The starting design was a 65-residue minibinder that laid two helices and an N-terminal loop against a MarR family transcriptional regulator from Paenibacillus. All structures here are models, and the effects on binding are estimates that no experiment has checked.

Target sequence: MTEPNFDKCLYFTVSKLNRTITRIAEEEFSRIGLSPTYAFLLMLVNSTPGITPTELSEKLFVTPSTITRFLDKLEGKGLVRRKGEGKRICVHPTEASAAMQAKLDDAWDALCPRYFELFGEEMCRELSNVAKAAAEKAK

Starting binder: PPSPFEGEGLPFFALLVLAMYLNYPERLQRIREDGDSASDDEIEELEDAAIFAGEFLENFFKANS

The two are predicted to dock like this:
């Protein structure tokens, strides 16, 4: 066996894959002027006007306190508005967020074909499943 | 194209979030150590992305275990 090839070492192979995945996503979302984190939150709000923070927490798998923090920032940017509706706080898009919807959809729509072209649809699913399984074993 | 939040799109979304989890804390560390002139807004966005990725992965695995 020759000297370890860094392209074959798990650490470097995972790091290279990770850099490629991240670069592609950043290229597609750079045109929006909004980080992917806030872009995905805004996509949910635009698709489901009146969604509650609890529903956002469930769909994004993040804590309610994190959702509140993100909504505070988006509301400060004029991209969402929270309104009391009975016993609930409901989150609504604004004209500014609605105007961004085409760009948000275009970025997501462009991302998947680039990953499919690079890895193939089956490989993308297998990579996600392997990462999930490995995380469970590494506890 | 499928939704990122359910169904066939979710594995791709999870893959992206995993990539963010591995990259963004290291980027923050380098900015802090190097005394980079990154704006407060840029730092906050990276911090939020790192928090999001960590919580998503922890809770996503709980929901799917």
């Amino acid at each position: 066996m020759t000297e370890p090839n860094f392209d074959k070492c798990l650490y470097f192979t995972v790091s290279k894959l990770n850099r490629t995945i991240t670069r592609i996503a950043e290229e597609e979302f750079s045109r929006i002027g909004l980080s992917p984190t806030y872009a995905f939150l805004l996509m949910l709000v635009n698709s489901t006007p009146g969604i509650t923070p609890t529903e956002l927490s469930e769909k994004l798998f993040v804590t309610p306190s994190t959702i509140t923090r993100f909504l505070d920032k988006l509301e400060g940017k004029g991209l969402v508005r929270r309104k009391g509706e009975g016993k609930r706080i409901c989150v609504h898009p604004t004209e500014a967020s609605a105007a961004m919807q085409a760009k948000l959809d275009d970025a997501w729509d462009a991302l998947c074909p680039r990953y499919f072209e690079l890895f193939g649809e089956e490989m993308c699913r297998e990579l996600s499943n392997v990462a999930k399984a490995a995380a469970e074993k590494a506890k | 194209p499928p939704s990122p939040f359910e169904g066939e799109g979710l594995p791709f979304f999870a893959l992206l979030v995993l990539a963010m989890y591995l990259n963004y804390p290291e980027r923050l560390q380098r900015i802090r150590e190097d005394g980079d002139s990154a704006s407060d807004d840029e730092i906050e966005e990276l911090e939020d992305a790192a928090i999001f990725a960590g919580e998503f992965l922890e809770n996503f695995f709980k929901a799917n275990s």

The binder's loop and first helix gathered P4, F5, F13 and L16 around target F40, while Y24 and R27, farther along, reached target E26. The second helix set E44 and D48 against a basic patch formed by target R69 and K73, then rested F52 and F56 on the hydrophobic stretch from target L60 to V62. Each variant was built on the best design so far, the working design, and compared with it.

The first variant, N23Y with R27K, was predicted to be neutral. Tyrosine lay against target T22, which asparagine had only grazed, and lysine preserved the salt bridge to target E26. Neither mutation was kept.

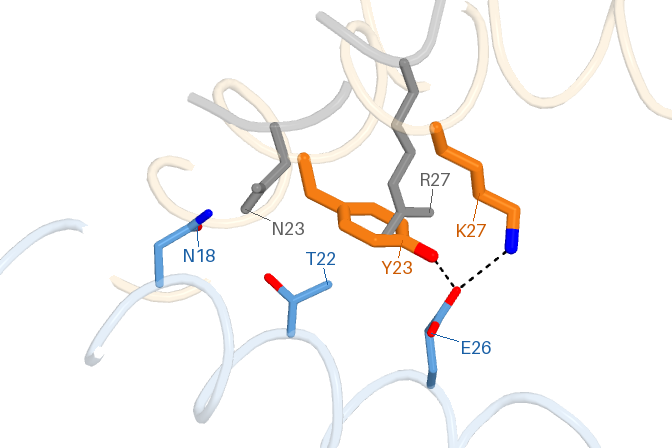
N23Y and R27K beside target N18, T22 and E26, with old side chains gray, new ones orange and target residues blue. In every panel, a dashed line is a polar contact in that particular model; the text follows the consensus of the predictions, so the two can differ.

F5K, A19L and M20L together ranked far worse, and the binder could not be placed reliably. F5 had nestled among target F40, M43, L44 and L60, an unlikely home for a charge. Enlarging A19 against target I21 may also have hurt, whereas M20 had made little contact.

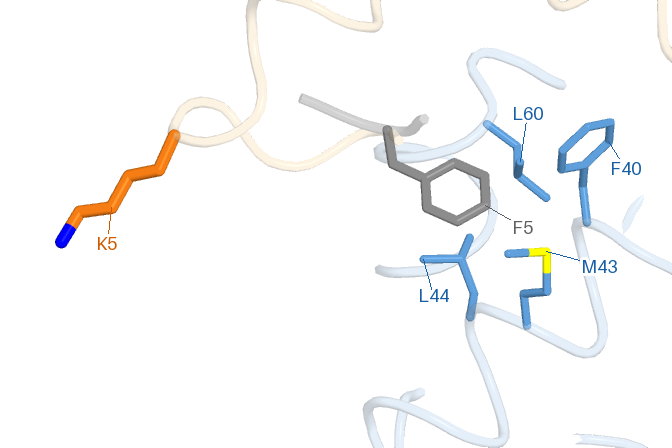
F5K, overlaid on the earlier pose, with target F40, M43, L44 and L60.

For L15P with F52V, the predicted effect was strongly negative, leaving no credible binding mode. L15 had leaned on target I21 and L127, and proline probably disrupted its helix. Valine would also struggle to fill the space F52 had occupied among target T37, L60, V62 and F70.

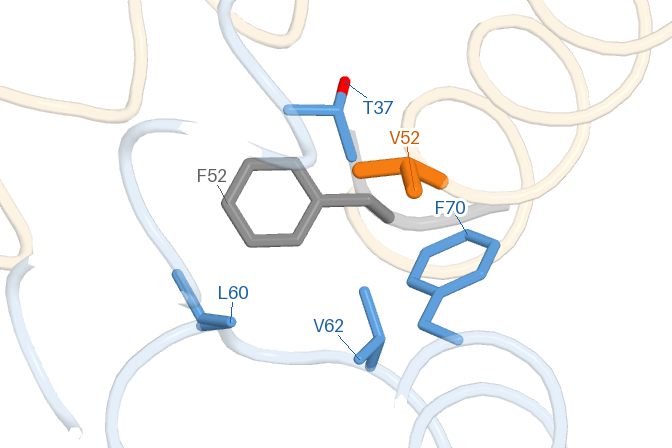
F52V among target T37, L60, V62 and F70.

Combining F13L, Y24D and A63G was predicted to be highly deleterious, and the complex became uncertain. Y24 had hydrogen-bonded to target E26, which an aspartate might repel. The other mutations trimmed side chains that had touched target F40 and F61, so the blame cannot be assigned.

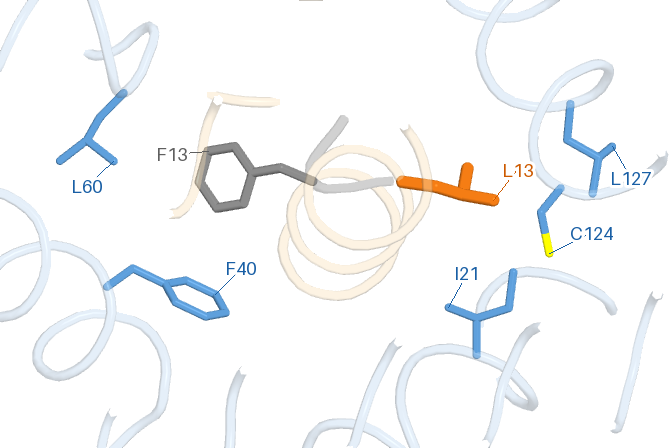
F13L with target I21, F40, L60, C124 and L127.

The variant carrying S3V, E55F and F56V ranked much worse, with no dependable placement. S3 had been peripheral, but phenylalanine could not reproduce the hydrogen bonds from E55 to target T63 and T66. Valine presumably also offered less surface than F56 to target L60 and F61.

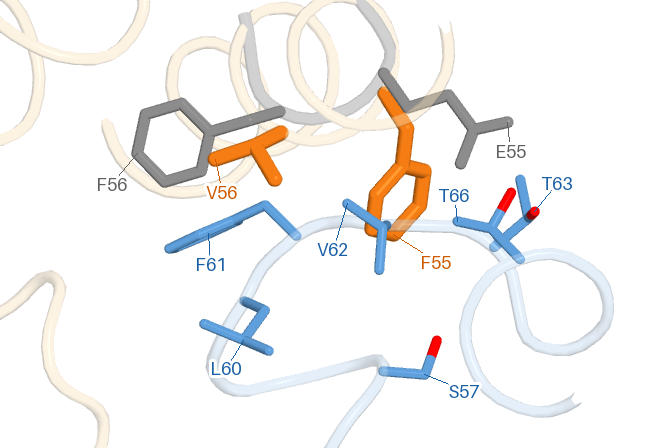
E55F and F56V, overlaid on the earlier pose, with target L60, F61, V62, T63 and T66.

N23D alone was predicted to be beneficial and entered the working design. Where asparagine had skimmed the surface, aspartate settled against target N18, R19 and T22 and hydrogen-bonded to T22, as did binder R27. Attraction to the positive charge of target R19 plausibly drew this part of the helix in.

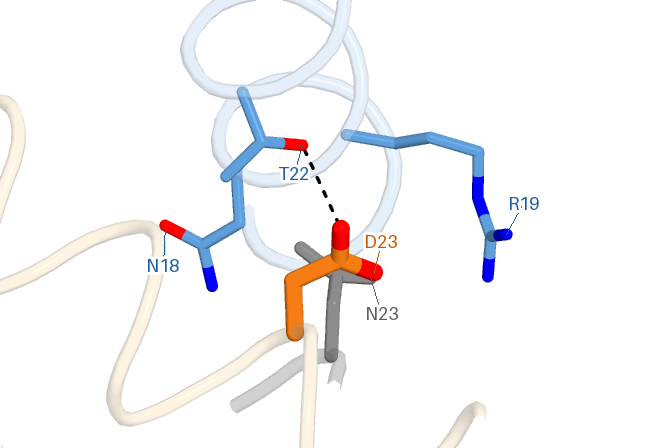
N23D beside target N18, R19 and T22.

A19I, also alone, had a large negative predicted effect. Isoleucine met the same target residues as alanine, N18 and I21, but binder L16 left target A25 and binder D23 lost its hydrogen bond to target T22. The branched side chain seems to have wedged the helices apart.

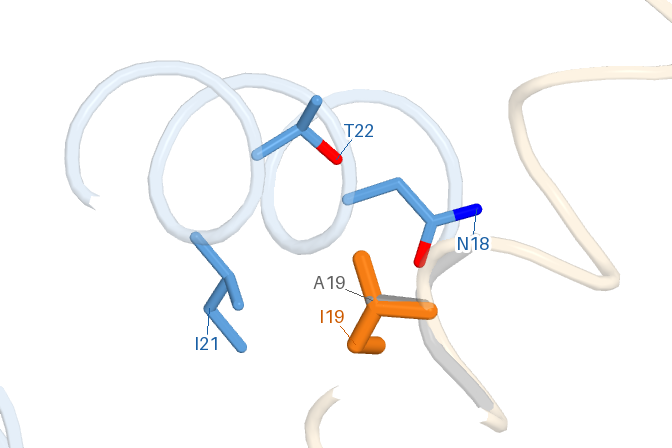
A19I facing target N18, I21 and T22.

P2H with A19G ranked far worse and gave no trustworthy complex. Glycine removed the methyl group facing target N18 and I21 and may have loosened the helix. Histidine could equally have disturbed the loop, where the P2 backbone had hydrogen-bonded to target W108.

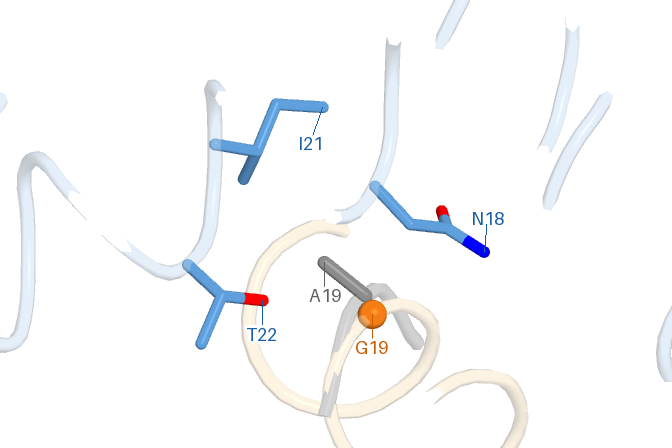
A19G facing target N18, I21 and T22.

M20E and L22Y were predicted to be strongly deleterious, with the binder's position unresolved. M20 had lightly touched target T22 and T37, and L22 had rested on target N18. A partly buried charge or a crowded ring could be responsible, though these modest contacts explain little.

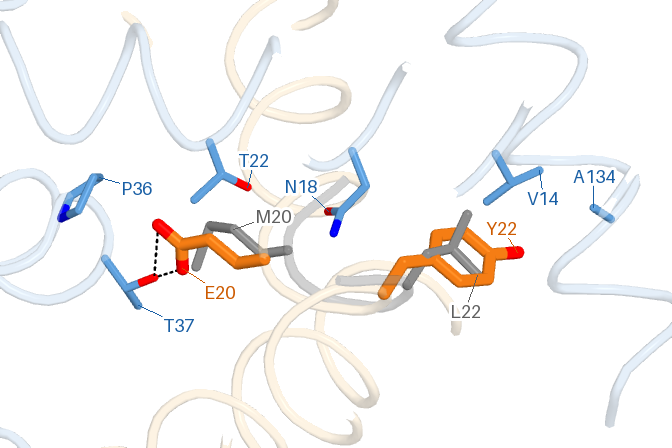
M20E and L22Y near target N18, T22, P36 and T37.

P1S with F12V ranked better, and both were carried forward. Serine added hydrogen bonding to target D109, which proline had merely rested against. At position 12, valine exchanged the ring's contacts with target C112, F116 and C124 for W108 and Y115. Either a firmer terminus or a better hydrophobic fit could account for the gain.

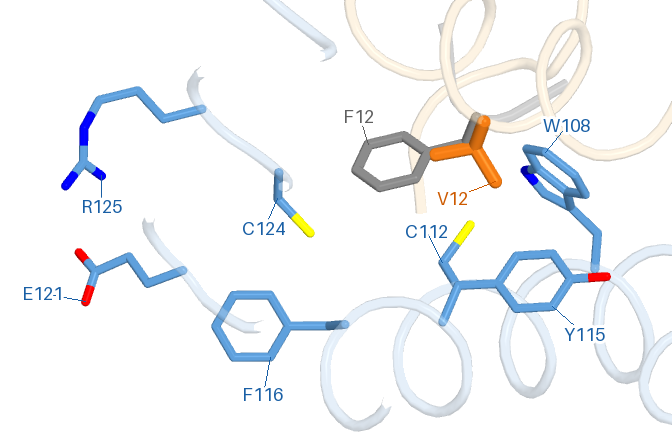
F12V among target W108, C112, Y115, F116 and C124.

The predicted effect of P2M, A49G and E55Q was positive, and all three joined the working design. Methionine kept the backbone hydrogen bond to target W108 and reached target C112, perhaps a useful hydrophobic addition. Glutamine still bonded to target T66 and the T63 backbone, while position 49 remained marginal to target T37.

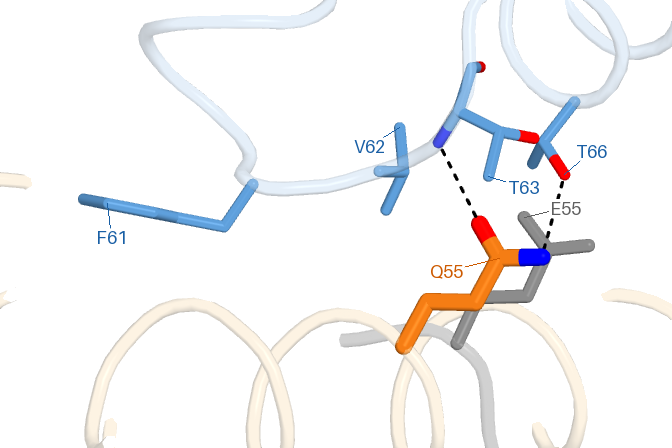
E55Q beside target F61, V62, T63 and T66.

D23Y with E44R ranked much worse. Tyrosine stayed against target N18, R19 and T22 but gave up the hydrogen bond to T22, and arginine forfeited the salt bridge to target K73. Binder R27 also lost its pairing with target E26. Both mutations removed an acid facing a basic target residue, a likely source of the penalty.

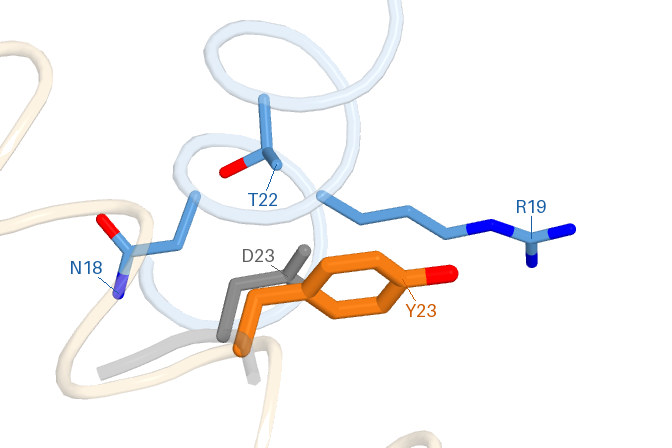
D23Y beside target N18, R19 and T22.

Together, G9T, P11L and E44I were predicted to be deleterious. Threonine gained packing against target W108, and leucine met target C124 and R125 where proline had met S128. However, the salt bridge to target K73 disappeared, and binder M2 released target W108 and C112. Those losses apparently outweighed the new packing.

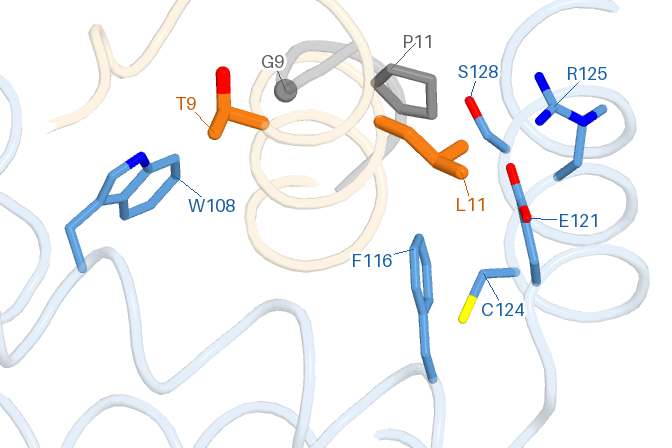
P11L and G9T with target W108, C124, R125 and S128.

F13M, E45D and I51E ranked about level with the working design and were not adopted. Methionine maintained the contact with target F40, aspartate added a salt bridge to target K73, and glutamate engaged target T66 and R69, which isoleucine had only brushed. The contacts do not explain why these additions brought no net gain.

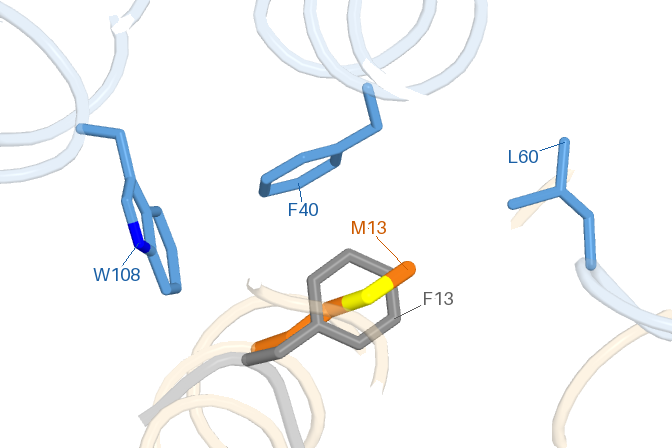
F13M with target F40, L60 and W108.

V12N with the reversion Q55E had a negative predicted effect. Valine had sat snugly against target W108, C112 and Y115, whereas asparagine made only glancing contacts, and binder M2 slipped off target C112. Since glutamate retained hydrogen bonds to target T63 and T66, polarity at position 12 is the likelier cause.

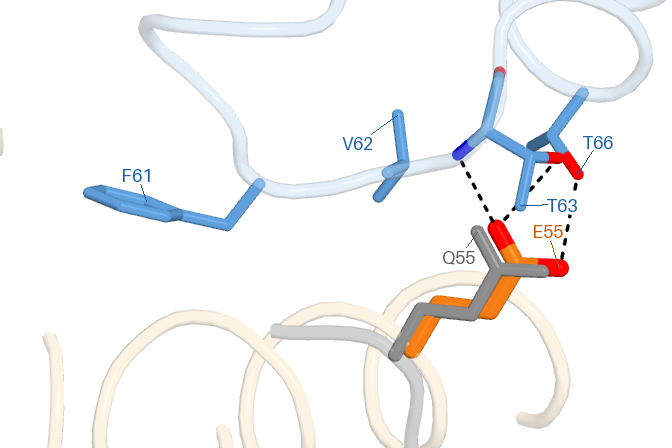
Q55E beside target F61, V62, T63 and T66.

The combination of V12I, L16K and E26M ranked far worse. Isoleucine extended to target F116, but lysine lost leucine's contacts with target I21 and T22, and methionine dropped a hydrogen bond to target S15. Binder D23 also came away from target R19 and T22. A charge in the hydrophobic seat beside target F40 may have displaced the helix.

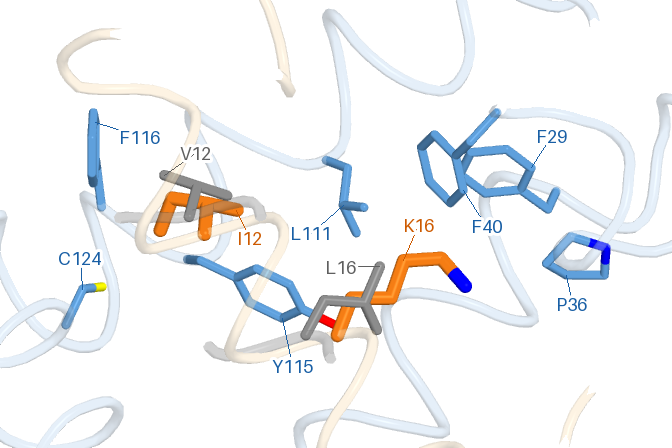
L16K and V12I with target F29, P36, F40, Y115 and F116.

F13M paired with V17Q was predicted to be neutral, so the working design stood. Methionine again substituted for the ring against target F40. Valine 17 had made no lasting target contact, and glutamine scarcely reached F40.

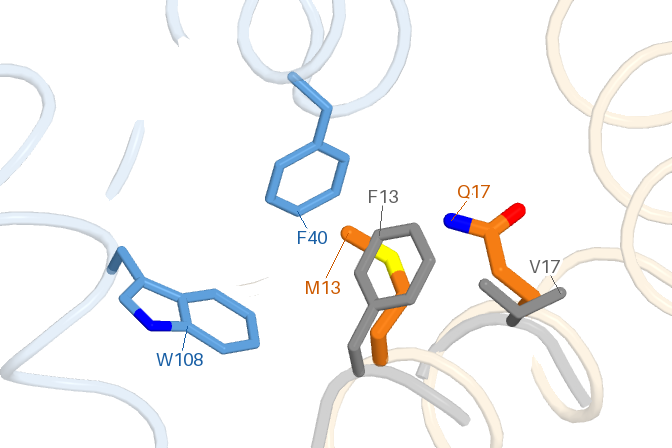
F13M and V17Q near target F40 and W108.

V17Q paired with E45D ranked better, and both were kept. Aspartate held glutamate's contact with target S35 and added a salt bridge to target K73, while binder M20 gained target P36. Q17 had no consistent target partner. The bridge is a tempting explanation, but each mutation had also appeared in a neutral variant, and neither was tried alone.

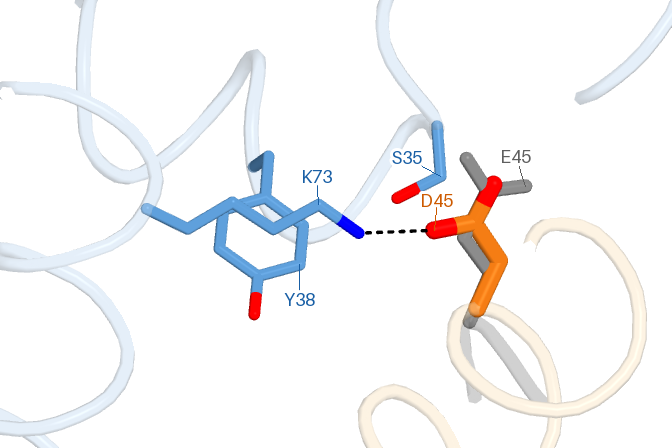
E45D beside target S35, Y38 and K73.

That variant was the best overall and ranked far better than the start, carrying P1S, P2M, F12V, V17Q, N23D, E45D, A49G and E55Q in a confidently modeled interface.

Final binder: SMSPFEGEGLPVFALLQLAMYLDYPERLQRIREDGDSASDDEIEDLEDGAIFAGQFLENFFKANS

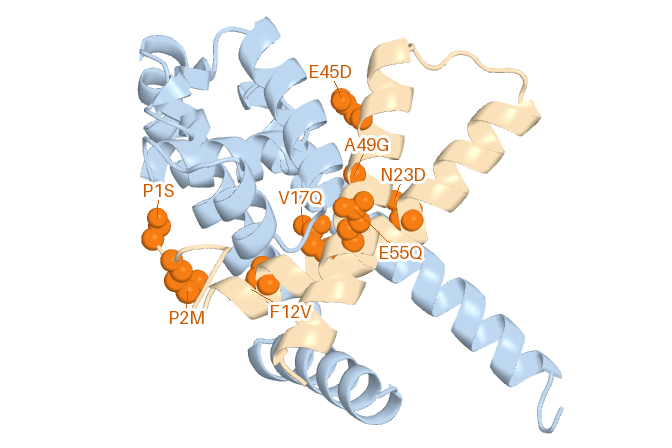
The final complex, with the target pale blue, the binder pale orange and side chains that differ from the start as orange spheres.

The predictions favor a binder that covers the hydrophobic surfaces of this target and matches the polar groups beside them. Binder P4, F5, F13 and L16 supply nonpolar packing around target F40, with methionine apparently tolerated at 13, and L15 covers target I21 and L127. Near target W108 and C112, the favored combinations had methionine at 2 and a compact hydrophobe at 12. Binder position 19 appears to suit alanine, and aromatics at 52, 56 and 60 cover the stretch from target L60 to V62.

Among polar positions, aspartate at binder 23, facing target R19 and T22, has the clearest support, as the only gain isolated by a single mutation. The models also favor acids at binder 44, 45 and 48 opposite target R69 and K73, a hydrogen-bond donor at 24 and a base at 27 for target E26, and glutamine or glutamate at 55 for target T63 and T66. They argue against bulk at binder 19 and, less certainly because those mutations came in groups, against charge at 5 or 16, polarity at 12, proline at 15, shrinking the second helix's aromatics, and removing the acid at 44.